A leucine on a β-strand of the target, a bacterial Holliday junction resolvase, stands out among the glutamates around it. Together with a helix bearing two phenylalanines, it presents a nanobody with a mixture of nonpolar and acidic surface. All structures and binding outcomes here are computed predictions, and none is measured in an experiment.

Target sequence: MAKGNYYKYKTKKFFEEQGYSVDFLERTYRVYAKGKLIPVKKDVFASDVLAMGNGEIIFVQVKGGKSTTGINIKKAIEEFNKYPFPDYVKRIIVIWRERAREPELLEVNNETLNTTTGNT

Starting nanobody: QVQLQESGGGLVQAGESLRLSCAASGGIDSVNTMGWFRQAPGKEREFVASILLILSSTYAMDFVKGRFTISRDNSKNTLYLQMNSLKPEDTAVYYCAASRSPRLKPTEDEYAYWGQGTQVTVSS

Computed backbone of the complex, before any changes:
Amino acid sequence: MAKGNYYKYKTKKFFEEQGYSVDFLERTYRVYAKGKLIPVKKDVFASDVLAMGNGEIIFVQVKGGKSTTGINIKKAIEEFNKYPFPDYVKRIIVIWRERAREPELLEVNNETLNTTTGNT
Amino acid sequence: QVQLQESGGGLVQAGESLRLSCAASGGIDSVNTMGWFRQAPGKEREFVASILLILSSTYAMDFVKGRFTISRDNSKNTLYLQMNSLKPEDTAVYYCAASRSPRLKPTEDEYAYWGQGTQVTVSS
Repeated sequence: MAKGNYYKYKTKKFFEEQGYSVDFLERTYRVYAKGKLIPVKKDVFASDVLAMGNGEIIFVQVKGGKSTTGINIKKAIEEFNKYPFPDYVKRIIVIWRERAREPELLEVNNETLNTTTGNT
Repeated sequence: QVQLQESGGGLVQAGESLRLSCAASGGIDSVNTMGWFRQAPGKEREFVASILLILSSTYAMDFVKGRFTISRDNSKNTLYLQMNSLKPEDTAVYYCAASRSPRLKPTEDEYAYWGQGTQVTVSS
């Protein structure tokens, strides 16, 4: 999806400007459906982007445009928690509001999930 | 309430260095971004530099880039502004400010908490 790629590239640039090495965490698969092969993109470990640097490893989900709703953010938190990320790894949701020139960052951790489940 | 207390201001000669400190206390768990502003006599307050606490990502305005460095200690309770190669036009009251906005560059009105300021005077 062209707009999804746009926000992933903006996120890559944002982290690179902060001194991180950055690459994408997605794969394209082909699935057989309704008599033909259809290309499908899938996240890797619930993430769109991996950033390494500054003594950190950061798994990133990117939300932009219409995907920045509270429901989509809650779903992103739930997807991160399906995997056994070590405590020393950061999980961040990067949020690009419409027409924003800079992102908003939400860190996800076990305490954030428990608080979000109880407080959202 | 978040409380901010600046220190480290003073009188210095052009070309010298100064480090400002901002001690933060109170409900700082809700703070996502901290920054430094300054106001010279007869001028509007202007943004200088900010730090997004989740990544320790920093931004500084072009007029101080390369000379001023924003940073914080490991406890996240103290913000610093290292000011090198000071010029007379850097003379101002410097304010520490904190925002609940999760962006690197909140607008000035998004900074909900402010210190009282510390005077920096740079003589020729």

Numbering is sequential along each chain, without an antibody scheme. The leucine in question is target Leu105. The binder's CDR2 loop initially rests Ile54 and Leu55 against it, while Pro102 in CDR3 forms a backbone-to-backbone hydrogen bond with it. Each step mutates the parent sequence, the best binder design so far.

## Step 1: Arg103Gly

Here Arg103Gly in CDR3 is examined. Predicted binding is greatly diminished by it. The arginine lies against target Glu102 and forms a salt bridge with target Glu104, whereas the glycine variant has no reliable placement. Losing a complementary charge and loosening the loop may both contribute.

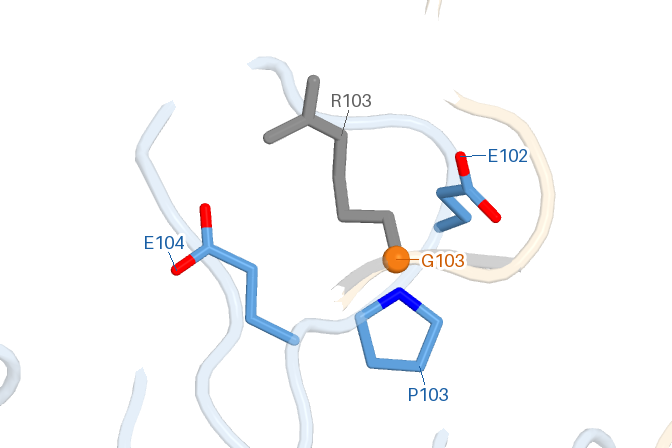
Arg103Gly laid onto the parent's pose, with the old side chain gray, the new residue orange, and target Glu102, Pro103 and Glu104 blue. In every panel, a dashed line is a polar contact in that particular model; the description keeps to bonds found in a majority of the models.

## Step 2: Asp29Arg/Arg103Gly

Upon Asp29Arg/Arg103Gly, the complex is predicted to form less readily. Binder Asp29, in CDR1, has no consistent target contact, and the salt bridge from Arg103 is again removed. The penalty is smaller than with Arg103Gly alone, so added positive charge may compensate in part, but the pose is too uncertain to show how.

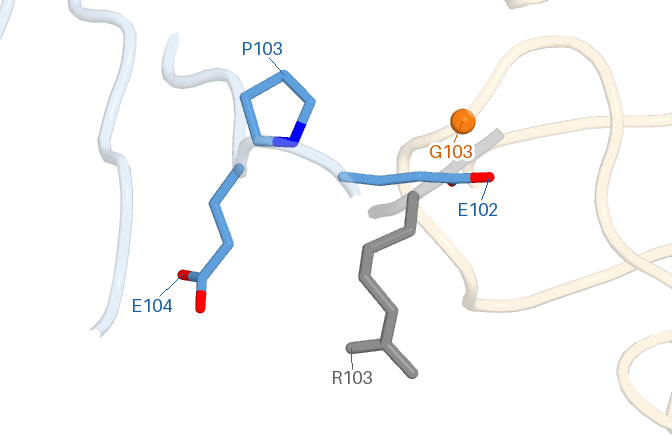
The Arg103Gly mutation of this pair, beside target Glu102, Pro103 and Glu104.

## Step 3: Leu55Gly

There is reason to expect that Leu55Gly in CDR2 makes binding much weaker. The leucine contacts target Phe15 and Leu105, linking helix and strand. Glycine has no side chain to cover this nonpolar surface, which probably explains why no dependable complex emerges.

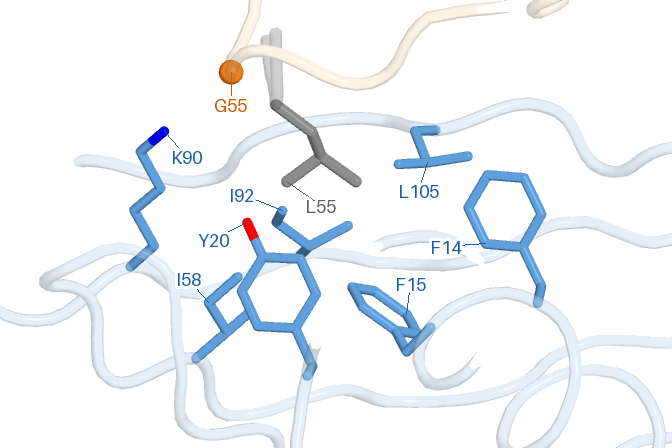
Leu55Gly laid onto the parent's pose, among target Phe14, Phe15, Tyr20, Ile58, Lys90, Ile92 and Leu105.

## Step 4: Leu55Phe/Arg103Asn

Here Leu55Phe/Arg103Asn is examined. Modelled binding is sharply diminished. A bulkier ring replaces the leucine beside target Phe15 and Leu105, and a short neutral amide replaces the charged partner of target Glu104. The variant cannot be placed with confidence, and this step does not separate the two effects.

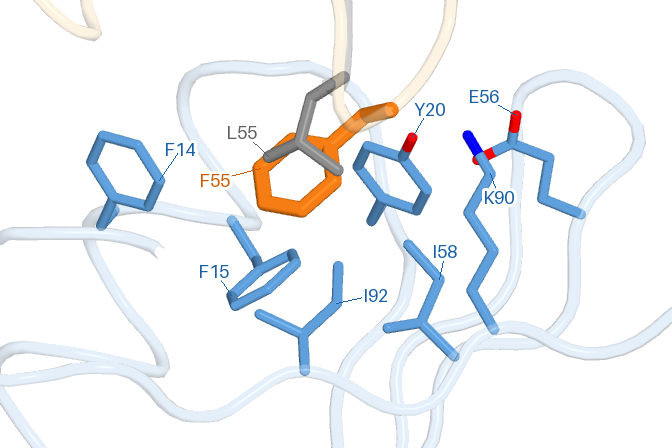
Leu55Phe with target Phe14, Phe15, Tyr20, Glu56, Ile58, Lys90 and Ile92.

## Step 5: Thr58Ile

Upon Thr58Ile in CDR2, the complex is computed to form about as readily. Neither residue touches the target steadily, yet the pose moves. Binder Leu55 gains target Tyr20 and loses target Leu105, while binder Ser56 gains a hydrogen bond and Ser57 loses one. These exchanges appear to balance, and the starting design remains the parent sequence.

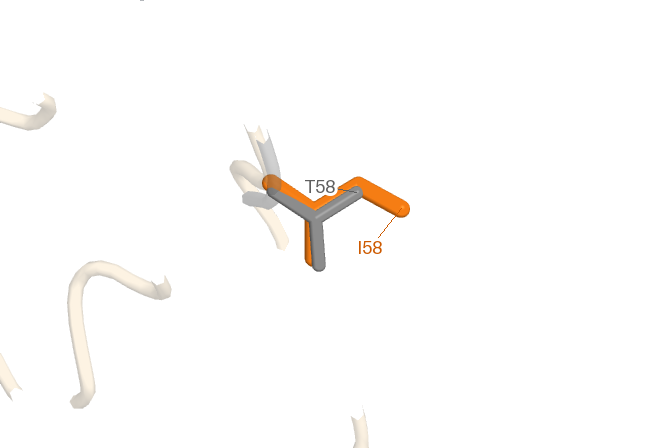
Thr58Ile with the old binder laid onto the new pose, and no target residue near enough to be drawn.

## Step 6: Leu104Arg

There is reason to expect that Leu104Arg in CDR3 makes binding stronger. The leucine makes a backbone hydrogen bond to target Glu102. In a shifted pose, the arginine makes one to target Gln18 on the helix and also lies against that residue. Binder Pro102 gains target Phe14 but gives up its bond to target Leu105.

A positive charge may suit this acidic site, although no salt bridge from the new arginine appears here. The mutation is carried forward.

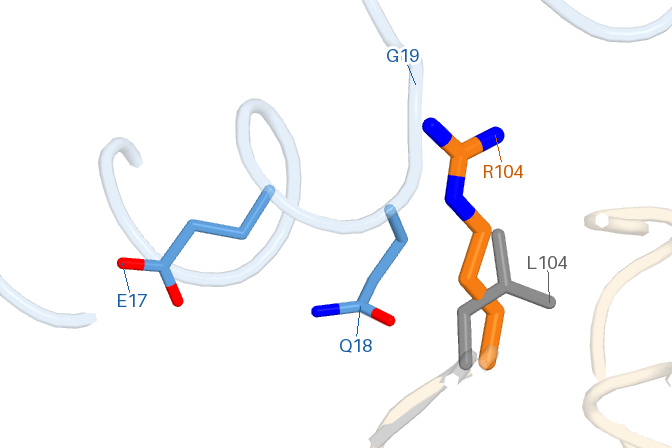
Leu104Arg near target Glu17, Gln18 and Gly19, with the old binder laid onto the new pose.

## Step 7: Leu55Phe

Here Leu55Phe is examined alone. Predicted binding is diminished by it. The leucine touches target Phe15 and Tyr20, while the ring settles against target Ile58, Lys90, Ile92 and Leu105. Despite some gains in CDR3, hydrogen bonds from binder Ile54 to target Lys90 and from binder Ser57 to target Gln18 disappear. The larger side chain seems to be accommodated at its neighbours' expense.

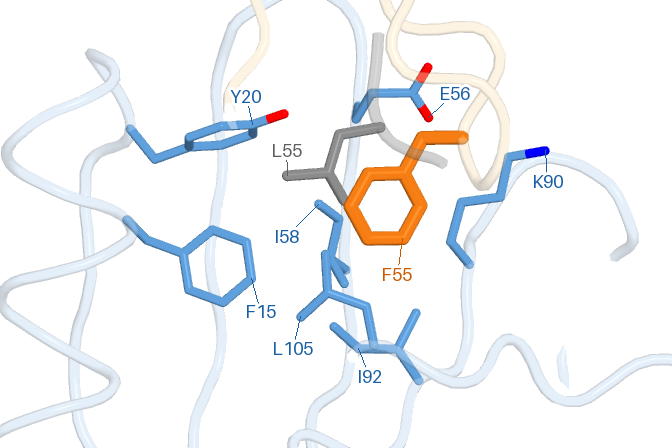
Leu55Phe among target Phe15, Tyr20, Glu56, Ile58, Lys90, Ile92 and Leu105.

## Step 8: Ile54His/Arg104Thr

Upon Ile54His/Arg104Thr, the modelled complex forms far less readily. Binder Ile54 lies along target Leu105, Leu106 and Glu107, and binder Arg104 engages target Gln18. Histidine brings polarity to a packing position, and threonine removes reach and charge. Either could be responsible, and no trustworthy pose distinguishes them.

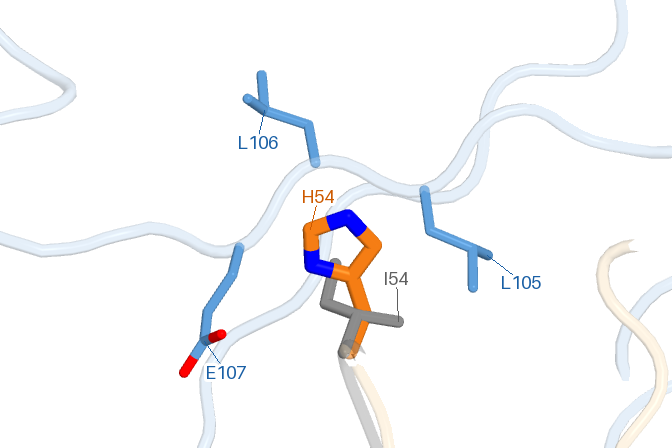
Ile54His beside target Leu105, Leu106 and Glu107.

## Step 9: Ser56Tyr

There is reason to expect that Ser56Tyr in CDR2 makes binding weaker. The serine sits against target Glu56 and hydrogen-bonds to it through both backbone and side chain. Tyrosine holds its hydroxyl much farther out, probably too far for the same arrangement, and the variant's position on the target is unresolved.

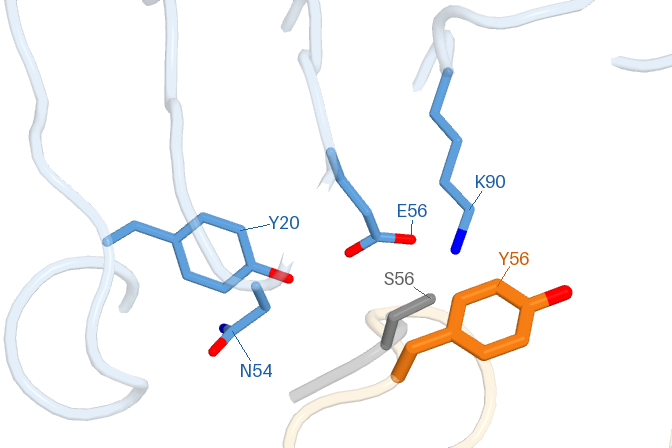
Ser56Tyr with target Tyr20, Asn54, Glu56 and Lys90.

## Step 10: Leu55Glu

Here Leu55Glu is examined. Computed binding is severely diminished. The leucine's contacts with target Phe15 and Tyr20 give way to no convincing pose. Burying a carboxylate among nonpolar groups is costly, and nearby target Glu56 may add repulsion.

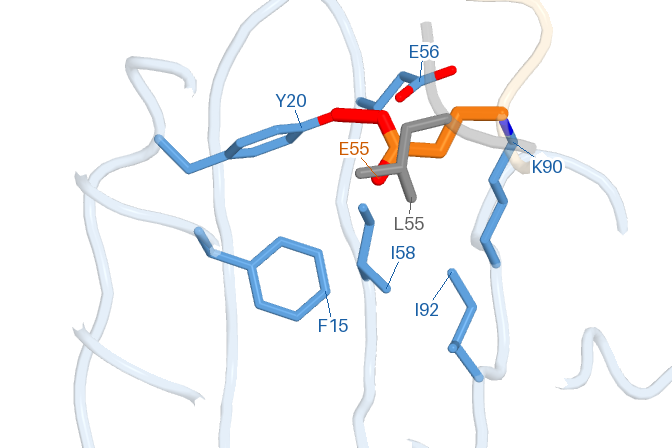
Leu55Glu among target Phe15, Tyr20, Glu56, Ile58, Lys90 and Ile92.

## Step 11: Ser57Met

Upon Ser57Met in CDR2, the complex is predicted to form more readily. The serine hydrogen-bonds to the backbone of target Gln18 and touches target Tyr20. Methionine instead reaches target Phe14, Phe15, Gln18 and Leu105, and its flexible nonpolar chain plausibly buries enough surface to repay the lost bond.

The pose also shifts, bringing binder Leu52 onto target Leu105 and binder Leu55 onto target Ile58 and Lys90. Ser57Met joins Leu104Arg in the parent sequence.

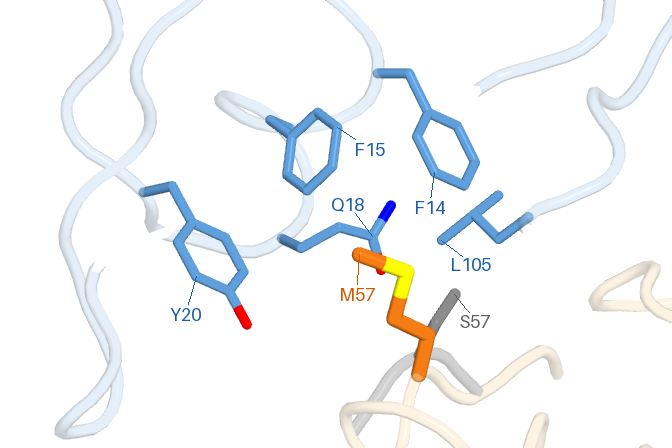
Ser57Met with target Phe14, Phe15, Gln18, Tyr20 and Leu105, the old binder laid onto the new pose.

## Step 12: Pro102Val

There is reason to expect that Pro102Val in CDR3 makes binding much weaker. In the current parent, the proline once more touches target Glu104 and pairs with the backbone of target Leu105. Valine contacts target Phe14, Glu102, Pro103 and Leu105, and its backbone bonds to Glu102 instead.

As the pose moves, binder Leu52 and Leu55 lose the contacts just gained. Disturbed strand pairing and poorer CDR2 packing probably outweigh the new interactions.

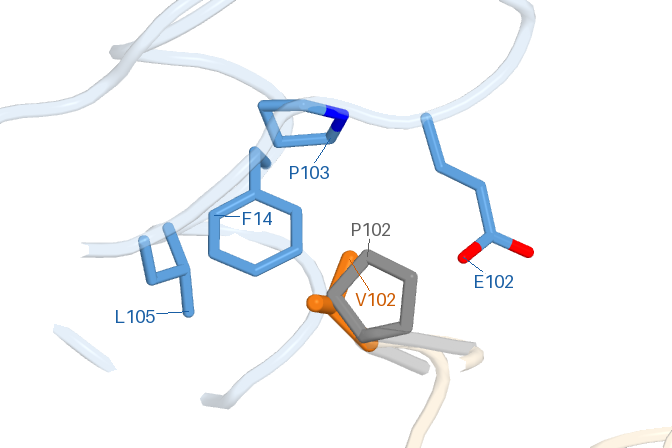
Pro102Val with target Phe14, Glu102, Pro103 and Leu105, the old binder laid onto the new pose.

## Step 13: Lys105Arg/Thr107Asp

Here Lys105Arg/Thr107Asp in CDR3 is examined. Predicted binding is enhanced. Neither original residue holds a steady contact; the arginine only grazes target Glu102, and the aspartate finds no lasting partner. Elsewhere, binder Thr58 gains a backbone hydrogen bond to target Gln18 and binder Arg104 meets target Phe14, while binder Ile54 loses some packing. These contacts do not clearly explain the gain. Both mutations are kept.

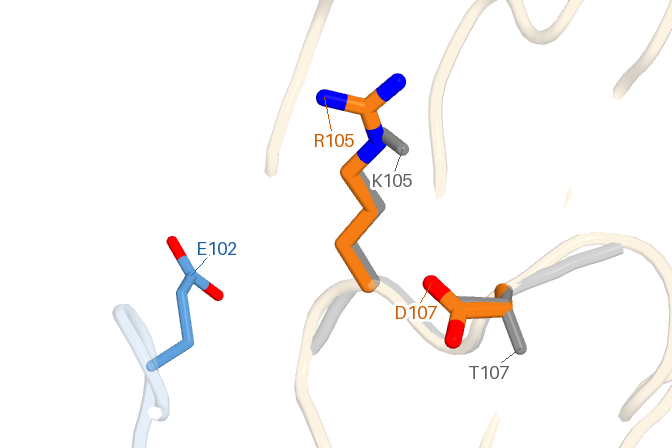
Lys105Arg/Thr107Asp with target Glu102.

## Step 14: Leu52Ile

Upon Leu52Ile in CDR2, the computed complex forms far less readily. Leucine rests on target Leu105, whereas isoleucine meets target Gln18 in an altered pose. Binder Ile54 gains packing, but binder Leu55 loses target Ile58 and Lys90, and binder Met57 loses target Phe14. Since the isomers share size and nonpolar character, branching nearer the backbone is the likely cause.

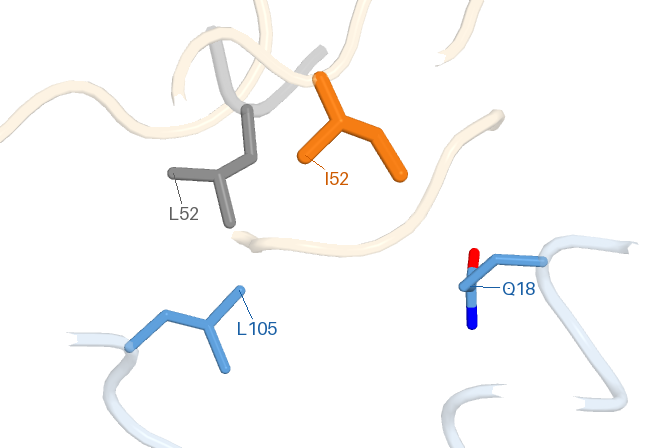
Leu52Ile with target Gln18 and Leu105.

## Step 15: Ile54Leu/Pro102Leu

There is reason to expect that Ile54Leu/Pro102Leu makes binding stronger. In CDR2, Ile54 touches only target Leu105, while its replacement also reaches target Lys90, Ile92 and Glu107. In CDR3, Leu102 retains the contact with target Glu104 and adds packing against target Leu105 and Leu106.

Unlike valine, leucine here preserves the backbone pairing with target Leu105, so proline is not required for it. Both mutations extend packing, and neither can be credited alone. The pair enters the parent sequence.

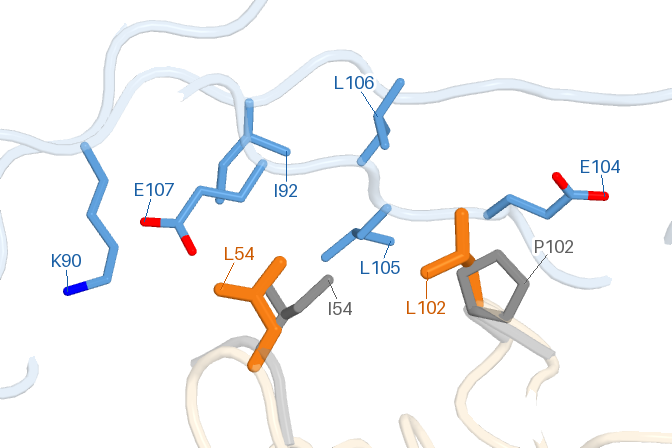
Ile54Leu/Pro102Leu with target Lys90, Ile92, Glu104, Leu105, Leu106 and Glu107.

## Step 16: Leu52Lys

Here Leu52Lys in CDR2 is examined. Modelled binding is greatly diminished by it. The leucine covers target Leu105, and the lysine variant finds no well-defined pose. A charged amine probably suits this nonpolar contact poorly, and the leucine is retained.

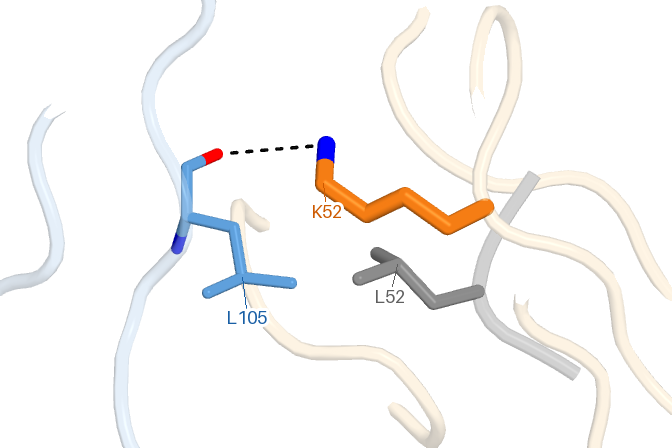
Leu52Lys beside target Leu105.

## The resulting design

The best design is that of step 15, which carries Ile54Leu/Ser57Met/Pro102Leu/Leu104Arg/Lys105Arg/Thr107Asp. It is predicted to bind far better than the starting nanobody, through a confidently modelled interface.

Final nanobody: QVQLQESGGGLVQAGESLRLSCAASGGIDSVNTMGWFRQAPGKEREFVASILLLLSMTYAMDFVKGRFTISRDNSKNTLYLQMNSLKPEDTAVYYCAASRSLRRRPDEDEYAYWGQGTQVTVSS

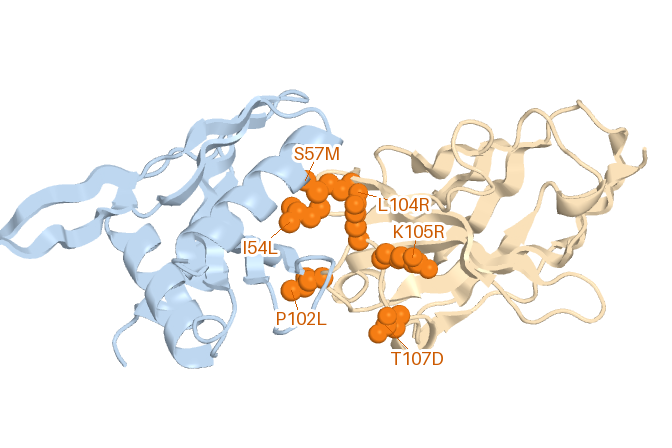
The whole final complex, with the target pale blue, the binder pale orange, and side chains that differ from the start as orange spheres.

## What the target wants

The predictions favor nonpolar side chains gathered around target Leu105. In CDR2, binder Leu52 and Leu54 cover it, Met57 links it to the helix phenylalanines, and Leu55 fits against nearby target Ile58 and Ile92. Serine is preferred to bulky tyrosine at binder position 56.

In CDR3, they favor a residue at position 102 that pairs with the backbone of target Leu105, as proline and leucine can. Two arginines then complement the acidic edge of the site: in the final model, binder Arg103 forms a salt bridge with target Glu104, and binder Arg104 with target Glu102.

The predictions disfavor glycine at binder positions 55 and 103, and charge in the nonpolar patch, whether lysine at 52 or glutamate at 55. Nonpolar character alone appears insufficient, since isoleucine at 52, phenylalanine at 55 and valine at 102 each find new contacts while predicted binding falls. The favored side chain is one whose shape lets both loops stay well seated on the target.